Substitutions in an antibody Fv against a DksA C4-type domain-containing protein

The target was a DksA C4-type domain-containing protein: MSEPGILLTARALVLHDLAARGFDDAVTVSALEDAVAERQWWLDQWPDGAEHIAGLVAQDMQDRLTDSGVRWPRCTACDDLNDHELRIEPELGPDPHWVCERAGISVSRLGQLT

The starting Fv, numbered sequentially along each chain, was: VH: QVQLQESGPGLVKPSETLSLTCTVSGFSVKDRIWHWVRQAPGKGLEWLGVIIGSGDTMYNTPFTSRLTISVDTSKNQFSLKLSSVTAADTAVYYCARERRFSLDHWGQGTLVTVSS VL: EIVLTQSPDFQSVTPKEKVTITCRASQSVGSMLHWYQQKPDQSPKLLIKHANQLVSGIPSRFSGSGSGTDFTLTINSLEAEDAATYYCQQGRGIPLTFGQGTKLEIK

Predicted starting complex, target first:
């Protein structure tokens, strides 16, 4: 897969999951474009890092939203009534998943949140 | 909480190999991005290189022929070897974790002196 | 390689004063410019990430601004504990590079 295809795929997966939780406004989409551009620049320097891109973009967006006081993605899969977010697993590697650490379960693959 | 601790010999003879280990606690070493940075006494910070848990590395250009960074997932450690050292390699060596292109956790640092 | 040049190299300041440290990049780094504080015999500590984002636990008297090539770290009301050396770091390109440092001392 070419470099543009890898980043385009990562963008699509993360955008889907942002939209699944109602974060598809212009400000959030612009932040996603910035996160993708940061990882495009990173991948240009480190082409062998391609398999990590989708998970890293997801984590970058999670950090950006946390920095603005937004918890994403909110866990809806467990009985814990305290608000908490899912975590990407593995943080580096192919095929990242959203995981609820409190219940010890994999909720979905990245790009498949409902 | 991530904690990083450098270890290794504090004194290395010229022309020999400097060898350091960073022990990681709080996260699996394979799941994060790890850096080595050094600081000569009274000088600024110099980036040496980066490793991801799969073993893929990138090194700062002056060090590409002398530097090896590696990971040992069974011990939850990553390591640095710098060959053919001179007095110019005397420095405090830091291991650090990256998040979003910044280094948000650092070890305490270990001084390595290159001297006959 | 992206060179970062800080100014000033050294500044002696009175408590409660406002301090401004600048960092200039040899080419654009966008917002991927970070600030660290290093006290004597300690490792660096991340203060500001991505030009203007204050790290959790860092006092609000610290702030950052800028984008592209020109960046500023500001300490609004200096406290004695802020005596340290401050470094900028760019994350846009490999190799990662640091500014040469700015040492602040308290009068």
């Amino acid at each position: 897969m070419s470099e543009p295809g890898i980043l385009l795929t990562a963008r699509a997966l993360v955008l889907h999951d942002l939209a699944a939780r109602g974060f598809d406004d212009a400000v959030t989409v612009s932040a996603l474009e910035d996160a993708v551009a940061e990882r495009q620049w990173w991948l240009d320097q480190w082409p062998d890092g391609a398999e990590h891109i989708a998970g890293l973009v997801a984590q970058d967006m999670q950090d950006r939203l946390t920095d603005s006081g937004v918890r994403w993605p909110r866990c809806t899969a467990c009985d814990d009534l305290n608000d908490h977010e899912l975590r990407i697993e593995p943080e580096l590697g192919p095929d990242p998943h959203w995981v609820c650490e409190r219940a010890g379960i994999s909720v979905s693959r990245l790009g498949q949140l409902t | 909480q991530v904690q990083l601790q450098e270890s290794g010999p504090g004194l290395v003879k010229p022309s020999e190999t400097l060898s350091l280990t960073c022990t990681v606690s709080g996260f699996s070493v394979k799941d994060r991005i790890w850096h080595w940075v050094r600081q000569a006494p009274g000088k600024g910070l110099e980036w040496l290189g980066v490793i991801i848990g799969s073993g893929d590395t990138m090194y700062n250009t002056p060090f590409t022929s002398r530097l090896t960074i590696s990971v040992d997932t069974s011990k939850n450690q990553f390591s640095l070897k710098l060959s053919s050292v001179t007095a110019a390699d005397t420095a405090v060596y830091y291991c650090a974790r990256e998040r979003r292109f910044s280094l948000d956790h650092w070890g305490q640092g270990t001084l390595v002196t290159v001297s006959s | 390689e992206i060179v970062l040049t800080q100014s000033p190299d050294f500044q002696s300041v009175t408590p409660k004063e406002k301090v401004t440290i600048t960092c200039r990049a040899s080419q654009s780094v966008g917002s991927m410019l970070h600030w660290y504080q290093q006290k004597p015999d300690q490792s660096p500590k991340l203060l500001i990430k991505h030009a203007n984002q204050l790290v959790s636990g860092i006092p609000s008297r610290f702030s950052g601004s800028g984008s592209g090539t020109d960046f500023t770290l500001t300490i609004n009301s200096l406290e004695a504990e802020d005596a340290a050396t401050y470094y900028c770091q760019q994350g846009r390109g490999i190799p990662l590079t640091f500014g040469q440092g700015t040492k602040l001392e308290i009068k």

Every structure and every effect on binding described here was predicted by computation rather than measured.

The first trial combined heavy G53P and R100G, and ranked far worse than the starting design, which served as the reference. Heavy R100 had lain against target D60 and formed a salt bridge with D67, whereas heavy G53 only grazed target L92. The variant could not be placed reliably, so the loss of the arginine could not be separated from any strain caused by the proline.

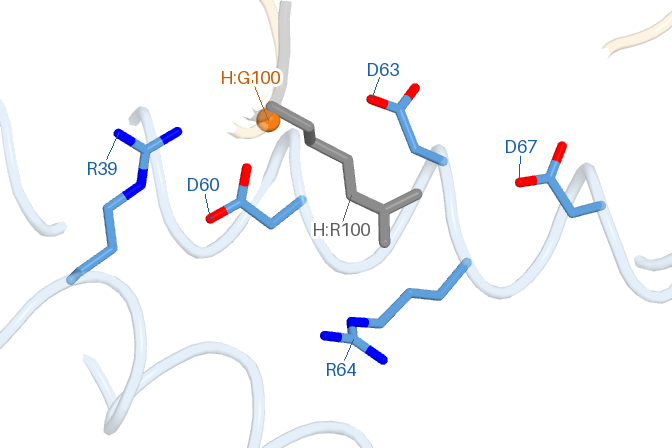
Heavy R100G, with the old side chain in gray, the new residue in orange and target R39, D60, D63, R64 and D67 in blue. Here and below, any dashes link polar atoms that lie close in one sampled model; some don't hold up in repeat predictions, and the text doesn't count them.

Heavy R99Y with light R92M greatly reduced predicted binding. In the reference, heavy R99 paired with target D63 and light R92 rested on target W41. No dependable binding geometry emerged, though a neutral tyrosine could not have kept that salt bridge.

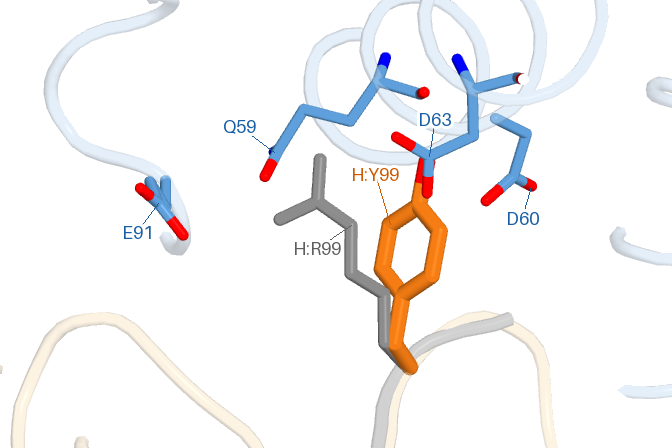
Heavy R99Y, overlaid on the reference pose beside target Q59, D60, D63 and E91.

With heavy I52W and M58R, both in CDR-H2, the modelled interface deteriorated. The tryptophan kept target W46 and L92 but exchanged H52 for W42. The arginine stayed on target W46 and hydrogen-bonded to the backbone of Q45, a residue the methionine had packed against. These contacts did not obviously explain the decline.

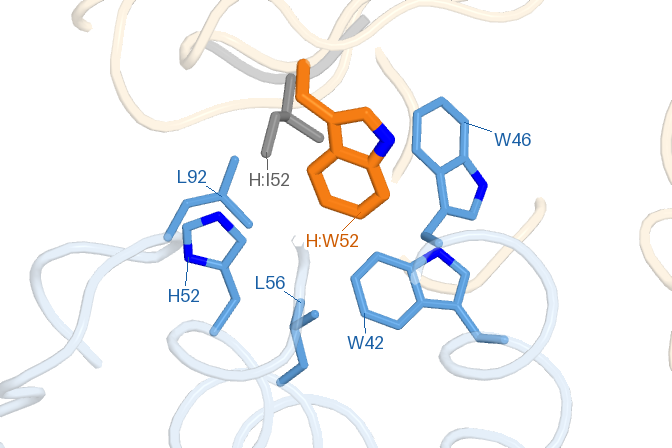
Heavy I52W among target W42, W46, H52, L56 and L92.

Heavy R32K with light G93L improved predicted binding, and both were carried forward. The lysine in CDR-H1 still touched target E91 but lost the salt bridge, which heavy R97 now supplied. Light L93 brushed target Q45 where glycine had brushed W41. Heavy R100 also gained a salt bridge to target E38, and heavy D31 reached target P90, so the benefit may have come indirectly, from neighbouring residues resettling.

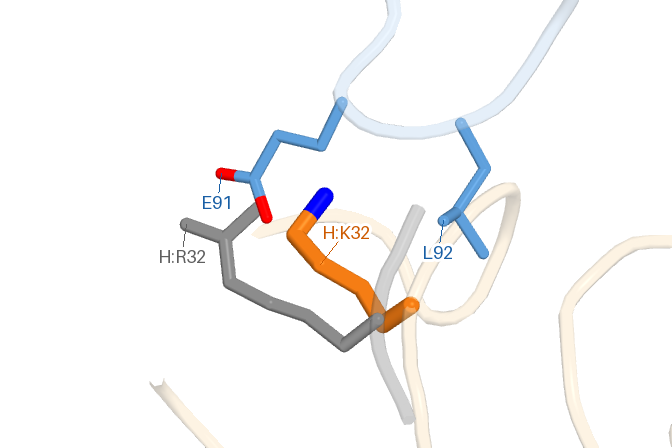
Heavy R32K beside target E91 and L92.

Heavy F101D with light R92L ranked far worse than this new reference. Heavy F101, in CDR-H3, had nestled against target E38, R39 and W42, while light R92 covered target W41 and made a backbone hydrogen bond to Q45. The variant's placement was uncertain, but putting a carboxylate where a ring had been, next to a target glutamate, was plausibly costly.

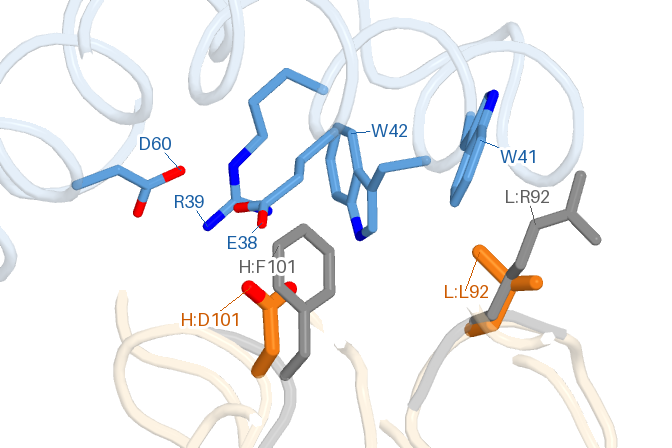
Heavy F101D and light R92L, superimposed on the reference pose with target E38, R39, W41, W42 and D60.

Heavy K32E and light M32S together were expected to reduce affinity sharply. The lysine had contacted target E91, and the methionine had spanned target E38 and W41. Without a trustworthy model of the variant, repulsion between the glutamates and lost packing at the small serine remained conjectures.

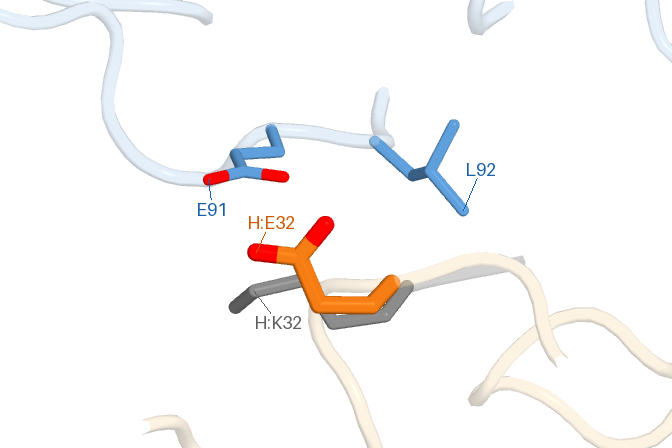
Heavy K32E, overlaid on the reference pose near target E91 and L92.

The next trial, heavy M58Y with light R92S, made the modelled interface deteriorate severely. Tyrosine kept the methionine's contact with target W46, but serine only skimmed target W41 and Q45. Light I94 gained target W46 while losing its backbone hydrogen bond to Q45, and heavy D56 came off W46. The pattern suggested a loosened CDR-L3, although the tyrosine may have contributed.

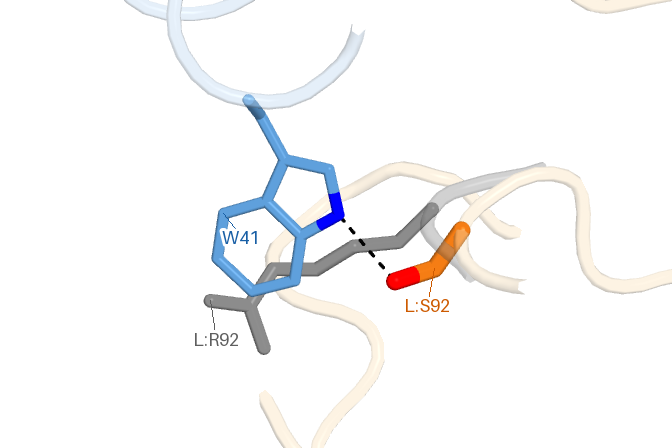
Light R92S beside target W41.

Predicted binding was also greatly reduced by light M32L with light R92F. Both original side chains had leaned on target W41, with the methionine reaching E38 as well. No convincing complex was obtained, leaving the cause open, but offering that tryptophan hydrophobic neighbours was apparently not enough.

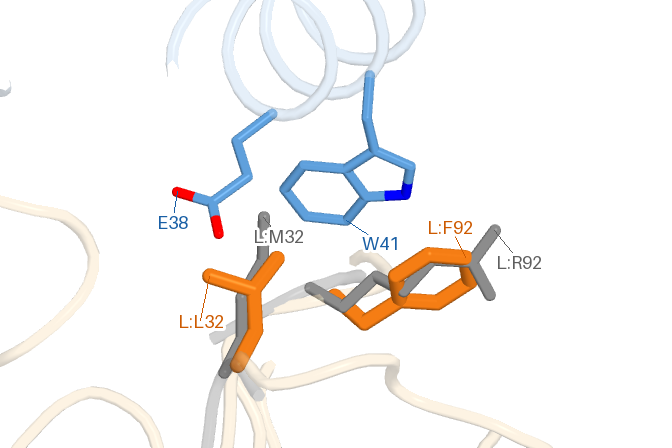
Light R92F and M32L with target E38 and W41.

Heavy R99N with heavy F101K ranked far worse. In this reference heavy R99 made only glancing contact with target Q59, Q62 and E91, so the phenylalanine's packing against target E38, R39 and W42 looked like the larger loss. The variant could not be positioned well enough to check that inference.

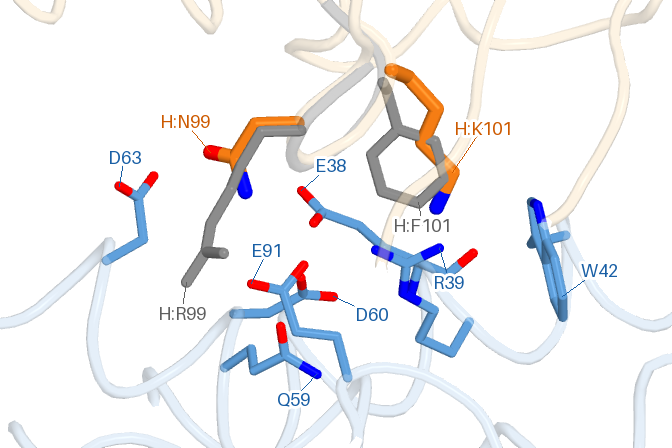
Heavy F101K and R99N, laid over the reference pose with target E38, R39, W42, Q59, D60, D63 and E91.

Heavy S54M with heavy F101V reduced predicted binding. The serine had been marginally in touch with target H52, and the methionine found no consistent partner. Valine lost target E38 and R39 and scarcely reached W42, suggesting that it was too short to replace the ring. Light H50 gained a hydrogen bond to target E38, but heavy V50 lost target W46.

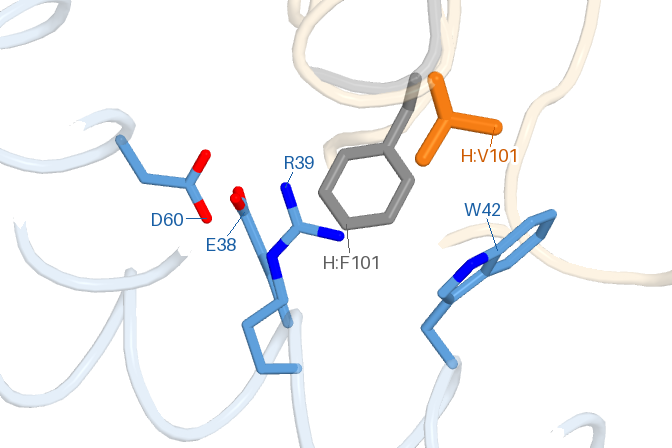
Heavy F101V among target E38, R39, W42 and D60.

The pairing of heavy R97N and R100K was expected to hurt binding badly. Heavy R97 had formed a salt bridge with target E91, and heavy R100 with target E38, D63 and D67. Lysine preserved the charge but lacked the broad guanidinium group that can engage several carboxylates. That may have mattered, as may the charge removed at heavy 97, but there was no reliable structure to decide.

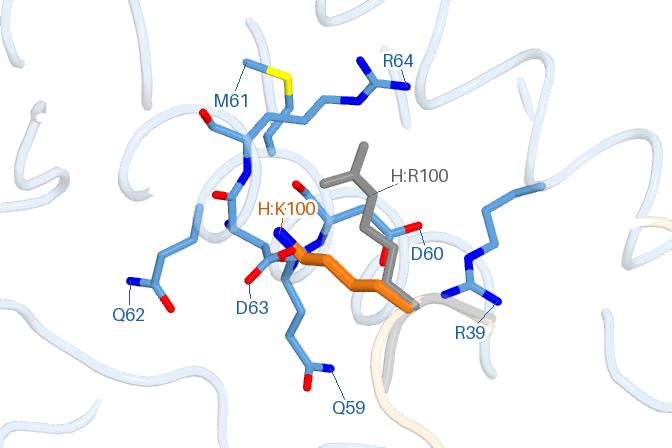
Heavy R100K, overlaid on the reference pose with target R39 and Q59 through R64.

Heavy D56R with heavy R100A ranked worse. The new arginine turned a close approach of like charges with target D48 into a salt bridge, but gave up the aspartate's packing on W46. Alanine lost the salt bridges to target E38, D63 and D67. Those losses probably outweighed the gains, which included a hydrogen bond from light S31 to target E38.

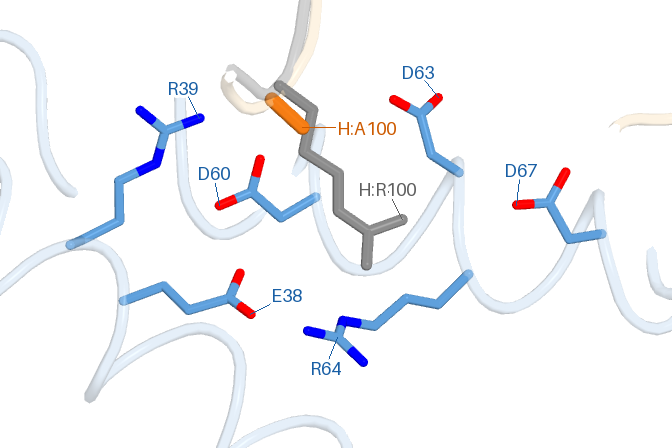
Heavy R100A with target E38, R39, D60, D63, R64 and D67.

After heavy I33T and D56G, the modelled interface deteriorated greatly. Heavy 33 stayed at the fringe of target L92, while glycine removed the negative charge near target D48 but surrendered most of the contact with W46. Elsewhere heavy K32 gained a salt bridge to target E91, heavy R100 lost its bridge to target E38, and light L93 replaced light M32 on target W41. Poorer packing or a more flexible CDR-H2 could have been responsible.

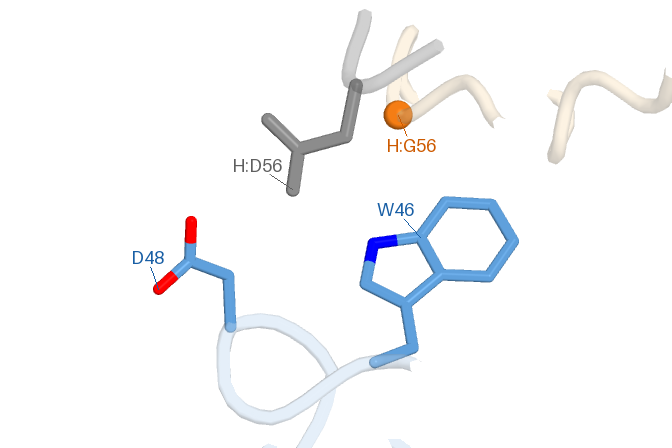
Heavy D56G beside target W46 and D48.

Heavy I52L with light I94F was expected to enhance affinity, and this variant became the reference. Leucine kept target W46 and added W42. Phenylalanine preserved the backbone hydrogen bond to target Q45 and laid its ring against W42, Q45 and W46. Fuller burial of the tryptophans from both chains was a likely reason, though neither substitution was tested alone. Meanwhile heavy K32 took over the salt bridge to target E91 from heavy R97, and heavy R100 let go of target E38.

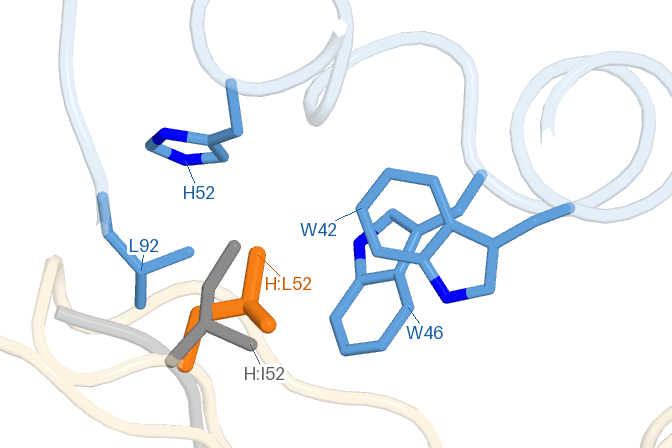
Heavy I52L among target W42, W46, H52 and L92.

Light S31Y with light L93I left predicted binding essentially unchanged. The serine had hardly reached target E38, and the tyrosine made no lasting contact. At light 93, packing moved from target Q45 to W41, apparently an even trade.

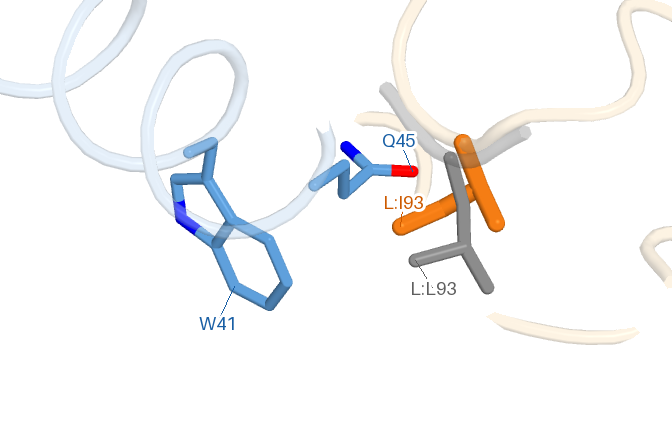
Light L93I with target W41 and Q45.

Heavy F101M with light R92G ranked worse. Methionine retained target W42 but not the ring's contacts with E38 and R39, and glycine left only a faint touch on target W41 and Q45. Both substitutions thinned the coverage of the same helical stretch, so either could have contributed.

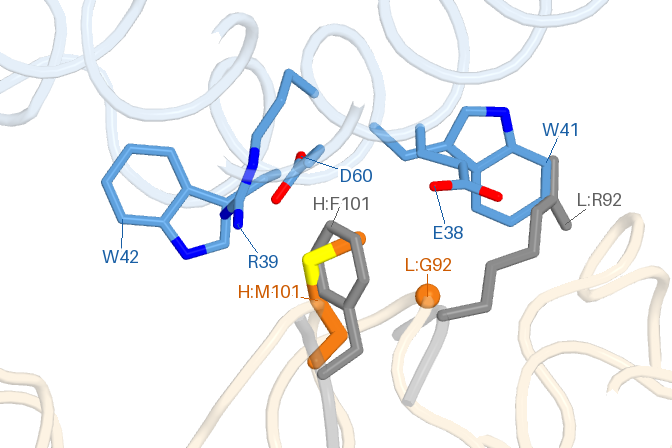
Heavy F101M and light R92G with target E38, R39, W41, W42 and D60.

A large reduction in predicted binding followed light M32H and F94G. Histidine gained a hydrogen bond to target E38 but left W41, and glycine removed the ring that had covered target W42, Q45 and W46. Heavy R100 also lost its salt bridge to target D63, and heavy F101 its contact with target R39, suggesting that the disturbance spread across both chains.

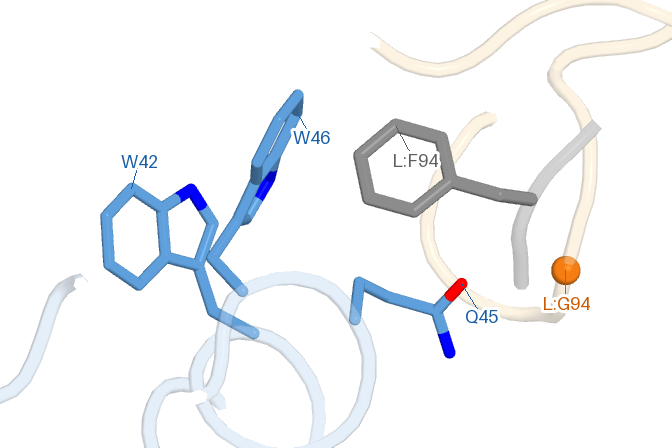
Light F94G beside target W42, Q45 and W46.

With heavy D56P and light Q53I, the modelled interface improved, and both were kept. Proline removed the negative charge near target D48 and packed against both that residue and W46, whereas arginine and glycine had each given up packing on the tryptophan. Isoleucine, in CDR-L2, sat against target D67 as glutamine had. Heavy S54 also gained a hydrogen bond to target H52. The contacts pointed toward CDR-H2, but the trial did not isolate either substitution.

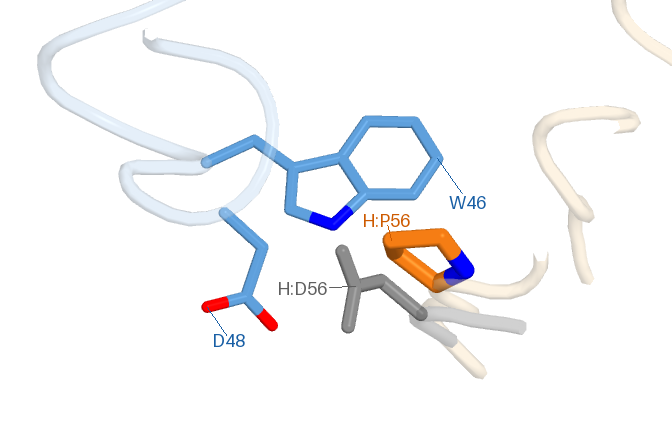
Heavy D56P beside target W46 and D48.

The best design overall carried heavy R32K, I52L and D56P with light Q53I, G93L and I94F. It ranked far better than the start, and its interface was predicted with confidence: VH: QVQLQESGPGLVKPSETLSLTCTVSGFSVKDKIWHWVRQAPGKGLEWLGVILGSGPTMYNTPFTSRLTISVDTSKNQFSLKLSSVTAADTAVYYCARERRFSLDHWGQGTLVTVSS VL: EIVLTQSPDFQSVTPKEKVTITCRASQSVGSMLHWYQQKPDQSPKLLIKHANILVSGIPSRFSGSGSGTDFTLTINSLEAEDAATYYCQQGRLFPLTFGQGTKLEIK

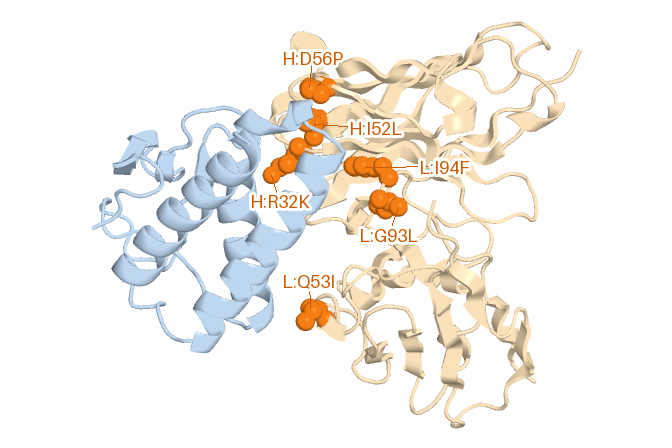
The whole final complex, with the target in pale blue, the Fv in pale orange and the side chains that differ from the start as orange spheres.

Taken together, the predictions favored close packing around target W41, W42 and W46, although paired substitutions made each position's preference an inference. That meant aromatic rings at heavy 101 and light 94, and moderately sized nonpolar residues in heavy V50, L52, P56 and M58. On target W41 they favored the long side chains of light M32 and R92, with backbone hydrogen bonds tying CDR-L3 to target Q45. The acidic surface called for positive charge: heavy R99, heavy R100 and light K49 toward target D63 and D67, and heavy K32 toward target E91.

The changes to avoid, on these predictions, were replacing the CDR-H3 arginines, shrinking or charging heavy F101, and exchanging light M32 or R92. The same went for an acid at heavy 32 and glycine at heavy 56 or light 94. A new salt bridge or hydrogen bond did not rescue variants that also gave up packing on the target's tryptophans.